Mutating a minibinder against the UPF0213 protein NMB0361

The target was NMB0361, a small UPF0213 family protein from Pseudomonadota. Its site combined aromatic and other nonpolar side chains with positively charged lysine and arginine, and the binder was a 90-residue minibinder.

Target sequence: MNASNWSVYLILCENSAFYCGISPNPQQRLAAHTTGKGAKYTRVFKPVAMRIVAGGMDKGTALRQEIAVKKLTAAQKRQLWEQAEKMPSET

Starting binder sequence: HLEESFSETVPDENGDTFTLDMTVEQDSEDSLVIRGKATVPSKKQVKEAIEIFKKISEAEAEYYGKKPKSEEITVKTEDGEEVPITFRAN

At the start, the binder's first strand ran past target K40, Y41, A17 and K70, its second strand reached K70 and K77, and its first helix lay against K40, Y41, R43, V44 and F45. All structures and outcomes here were computed rather than measured, with each effect drawn from a comparison of predicted interfaces. Each trial was judged against the parent, meaning the best design up to that point.

In trial 1, making P11→V in the binder sent predicted binding sharply down. In the parent, this first-strand proline rested against target A17 and Y41, and its backbone hydrogen-bonded to Y41. The variant could not be placed reliably on the target, so its contacts were unknown. Valine is also small and nonpolar, which suggests that the ring's shape or its restraint on the backbone mattered.

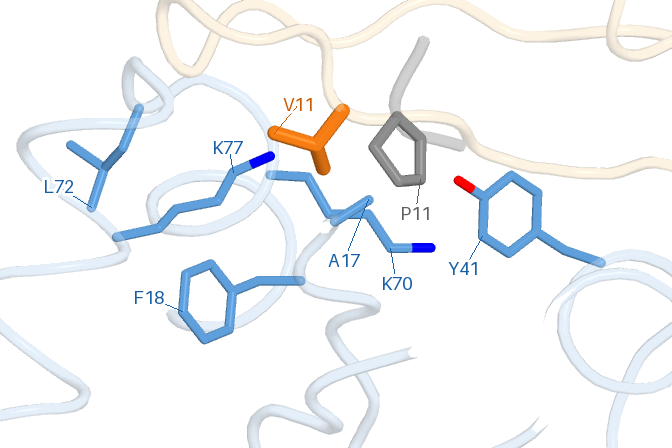
P11→V laid onto the parent's pose, with the old side chain gray, the new one orange, and target residues including A17 and Y41 blue. Throughout, dashed lines are the polar contacts of just the one model drawn; a bond that most other predictions lack is treated as absent in the text.

When trial 2 introduced E4→K into the parent, modelled binding declined steeply. Binder E4, early in the first strand, had formed a salt bridge with target K40. No dependable pose emerged for the variant, but the likely problem was that an attractive pair of opposite charges had become a repulsive pair of lysines.

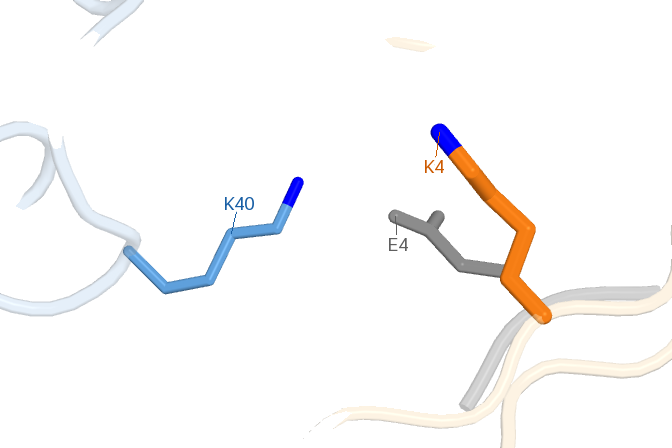
E4→K on the binder, beside target K40.

In trial 3, E4→A + P11→I appeared to leave the binder far worse at binding in the model. Alanine could not keep the salt bridge to target K40, and isoleucine replaced the ring that had met target A17 and Y41. The complex became uncertain, and since neither substitution was tried alone, the loss could not be divided between them.

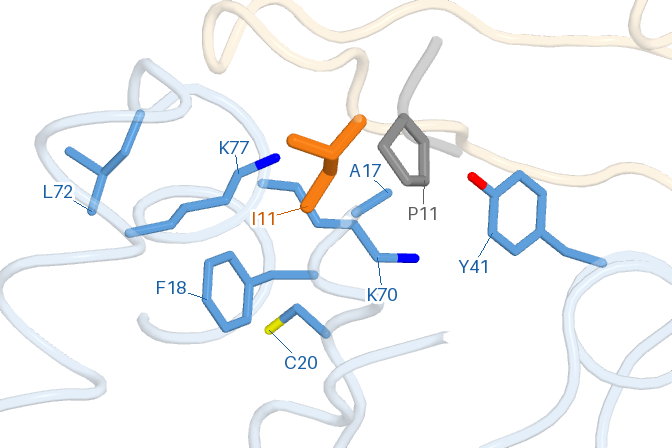
P11→I overlaid on the parent's pose, among target residues including A17, F18 and Y41.

In the V10→P variant of trial 4, the predicted interaction was greatly weakened. Binder V10 had leaned on target Y41 from the first strand, whereas the proline variant had no clear placement. Proline lacks a backbone NH and fits poorly within most strands, so it may have distorted this segment as well as changing the packing.

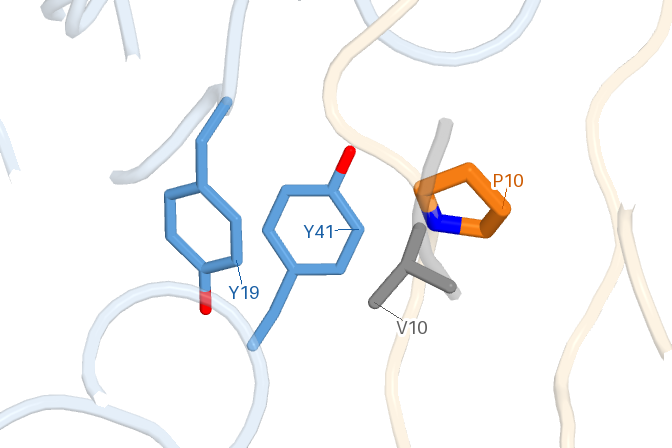
V10→P superimposed on the parent's pose, with target Y19 and Y41.

Given Y63→A in trial 5, the binder was expected to bind much worse. Y63, on the binder's first helix, had lain against target R43, and the model found no convincing arrangement without it. An aromatic ring offers arginine a broad, flat surface, which alanine's methyl group was probably too small to replace.

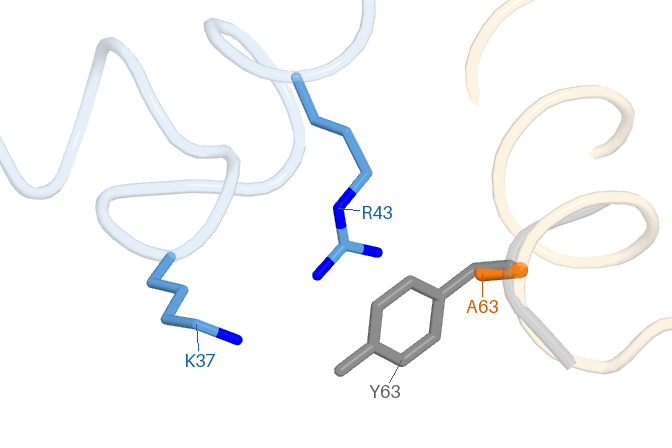
Y63→A set onto the parent's pose, near target K37 and R43.

Making V10→I in trial 6 drove computed binding far down. Isoleucine kept the branched, nonpolar character of the valine that touched target Y41 and added just one carbon, yet the pose became unreliable. Together with the proline result, this suggested that position 10 needed a particular size and shape, beyond simply being hydrophobic.

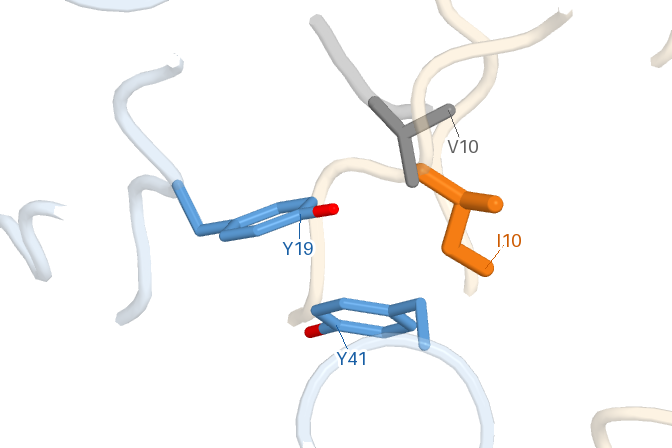
V10→I on the binder, alongside target Y19 and Y41.

When E8→M + V10→I went into the parent in trial 7, predicted binding declined heavily. Binder E8, also on the first strand, had only grazed target Y19, A39, K40 and Y41, while V10 had sat against Y41. The variant gave no trustworthy contacts. Because V10→I had already been damaging alone, this pair said little about the methionine.

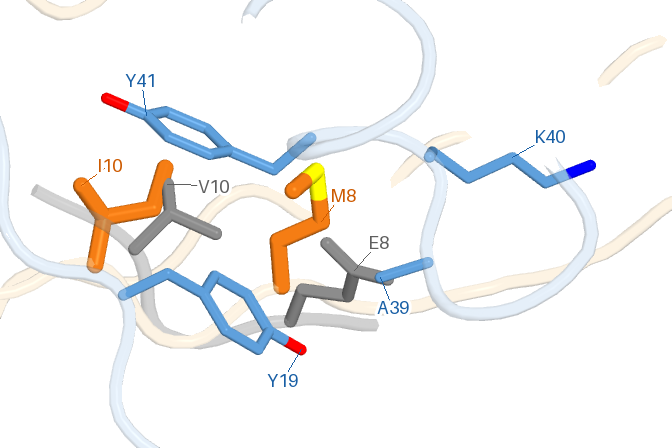
E8→M + V10→I laid onto the parent's pose, with target Y19, A39, K40 and Y41.

In the model, trial 8's V10→P + D12→N appeared to make a much poorer binder, with no settled position on the target. First-strand D12 had made only glancing contact with target A17 and Y41, and asparagine removed its charge at a similar size. The proline replacing V10 could have explained the loss by itself, leaving the effect of D12→N unresolved.

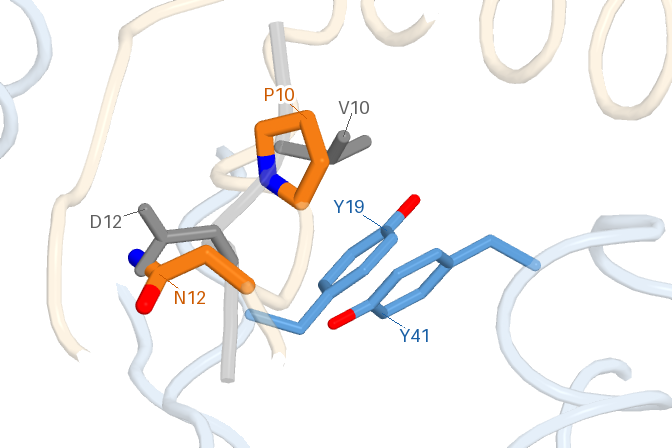
V10→P + D12→N on the binder, near target Y19 and Y41.

In trial 9's E8→M variant, the computed interaction was severely weakened, and the pose was again uncertain. The light contacts of binder E8 did not explain so large an effect. Its negative charge may have been useful near target K40, and a neutral methionine would have removed that attraction.

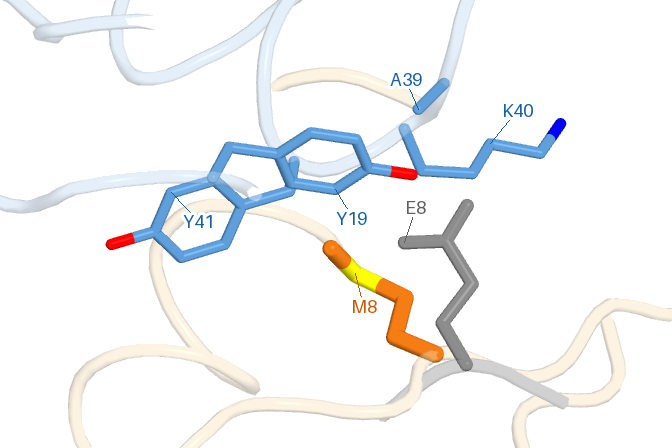
E8→M overlaid on the parent's pose, beside target Y19, A39, K40 and Y41.

Given A59→V in trial 10, the binder was predicted to bind far worse. A59, in the first helix, had just brushed target V44, and the valine variant could not be positioned with confidence. A branched side chain may have crowded a spot where the helix came close to the target.

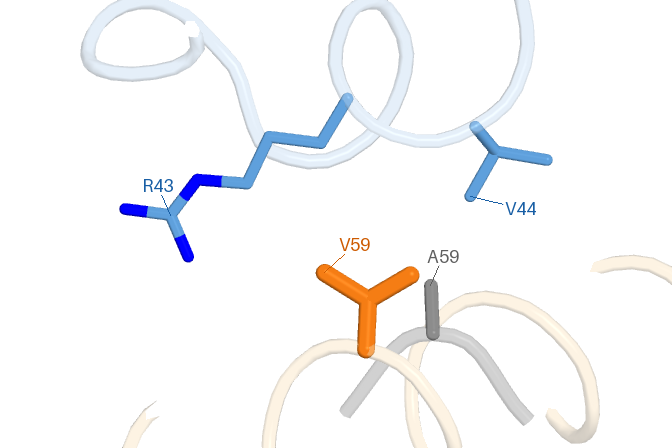
A59→V on the binder, with target R43 and V44.

Making E3→K + T86→I in trial 11 brought predicted binding up, and this variant became the parent. Neither binder position 3, in the first strand, nor position 86, in a loop, held a consistent target contact before or after. The contacts therefore did not explain the gain, and neither mutation could be credited separately.

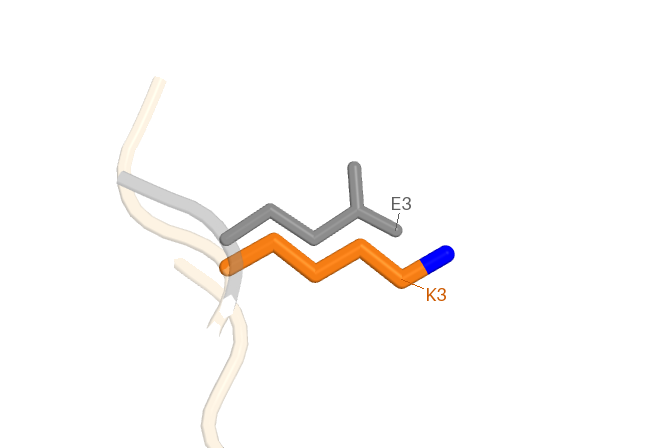
E3→K on the binder, with no target residue close enough to be drawn.

When trial 12 introduced T17→N into that parent, modelled binding improved greatly. Like the threonine, the second-strand asparagine lay against target K70 and hydrogen-bonded to the K70 backbone and to target K77. The differences lay elsewhere: binder V10 gained packing against target Y19, while binder T9 lost its backbone hydrogen bond to K70. Asparagine's amide can donate and accept hydrogen bonds at a longer reach than threonine's hydroxyl, which may have let the strands settle more favorably. T17→N was carried forward with E3→K + T86→I.

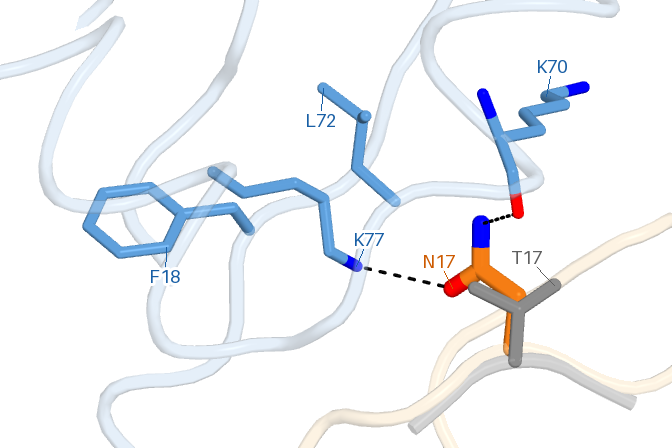
T17→N on the binder, among target F18, K70, L72 and K77.

In trial 13, G15→S + A59→L appeared to leave the new parent far worse at binding in the model, with no reliable pose. The backbone of binder G15, in the second strand, had hydrogen-bonded to target K77, and A59 had lightly touched target V44. Crowding by leucine would fit the earlier valine result, but the serine could also have contributed.

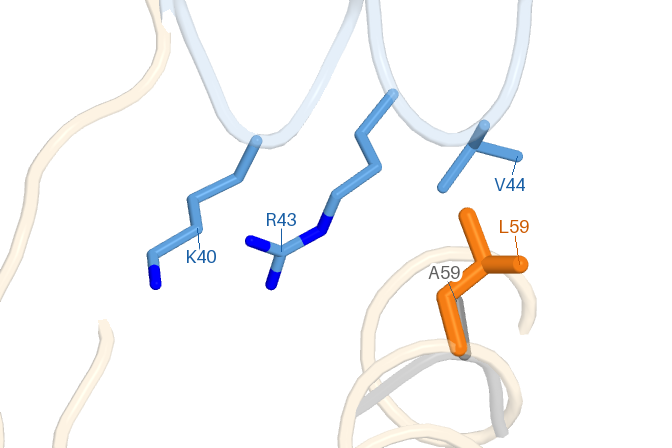
A59→L superimposed on the parent's pose, with target K40, R43 and V44.

In the P11→V variant of trial 14, now built on the improved parent, the predicted interaction was again greatly weakened. The parent's proline still met target A17 and Y41 and kept its backbone hydrogen bond to Y41, while valine left the placement unresolved. The gains elsewhere had apparently not relaxed the preference for proline.

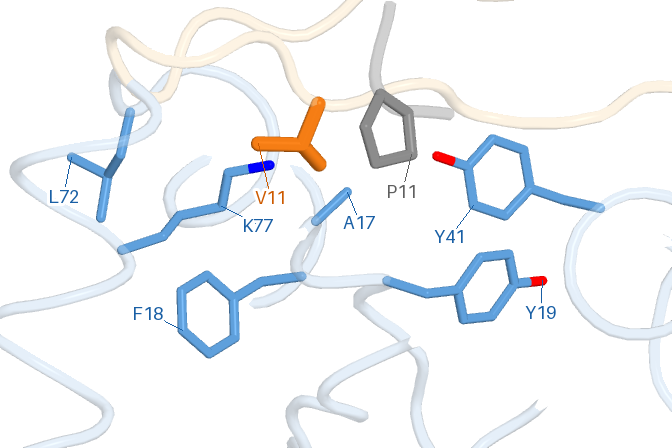
P11→V laid onto the parent's pose, near target residues including A17, Y19 and Y41.

Given T9→E in trial 15, the binder was expected to bind much less well. A glutamate beside target K70 might look attractive, but this first-strand residue only packed against the lysine, as threonine had, without forming a salt bridge. Meanwhile, binder V10 lost its contact with target Y19, and binder N17 lost its hydrogen bond to the K70 backbone. The longer, charged side chain seemed to have unsettled both strands.

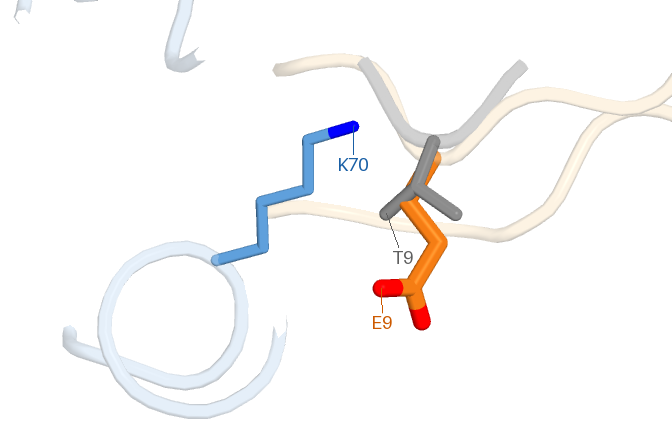
T9→E on the binder, next to target K70.

Making G15→E in trial 16 sent computed binding steeply down. Glycine had reached target K77 through its backbone, and the variant's pose was too uncertain to show any replacement contact. Glycine fits tight spaces and adopts backbone angles that other residues resist, and either property could explain why both variants with a side chain here fared badly.

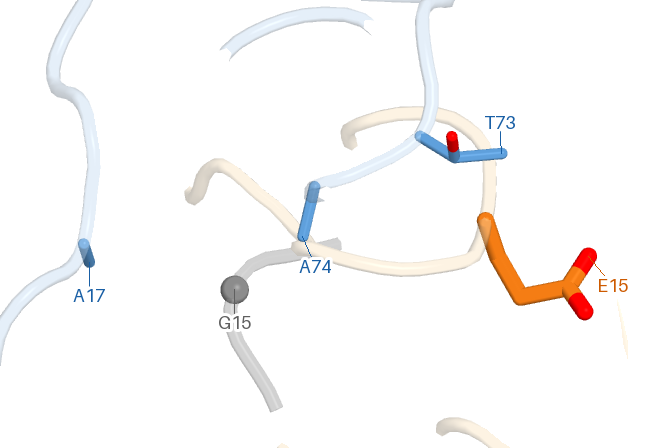
G15→E overlaid on the parent's pose, with target A17, T73 and A74.

The best design overall came from trial 12 and carried E3→K + T17→N + T86→I. It was predicted to bind far better than the start, and its interface was modelled with confidence.

Final binder sequence: HLKESFSETVPDENGDNFTLDMTVEQDSEDSLVIRGKATVPSKKQVKEAIEIFKKISEAEAEYYGKKPKSEEITVKTEDGEEVPIIFRAN

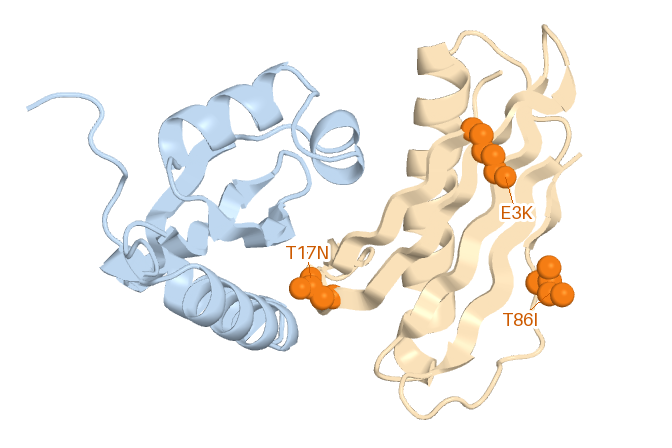
The whole final complex, with the target pale blue, the binder pale orange, and the side chains changed by E3→K + T17→N + T86→I as orange spheres.

Against this target, the predictions favored closely fitted nonpolar residues on the aromatic patch. Binder V10 covered target Y19 and Y41, and binder P11 met A17 and Y41. From the final binder's helix, I52 and I56 also touched target Y41, while I52 and K55 touched F45, although those positions were never varied. Around target K40 and R43, the favored binder offered acidic and aromatic side chains: E4 paired with K40 and Y63 lay against R43. The untested F6 packed against K40, and E60, also untested, formed salt bridges with both.

At target K70 and K77, the predictions favored neutral hydrogen-bonding partners, with asparagine at binder position 17 and the glycine backbone at 15, alongside threonine packing at 9. Binder D16 also hydrogen-bonded to the backbone of target A74 in the final model. K3 and I86 were worth keeping as a pair, for reasons the contacts did not show. The predictions argued against reversing the charge at binder position 4, putting methionine at 8, swapping V10 or P11 even for similar nonpolar residues, enlarging G15 or A59, trimming Y63, or placing glutamate at 9 simply because a target lysine was nearby.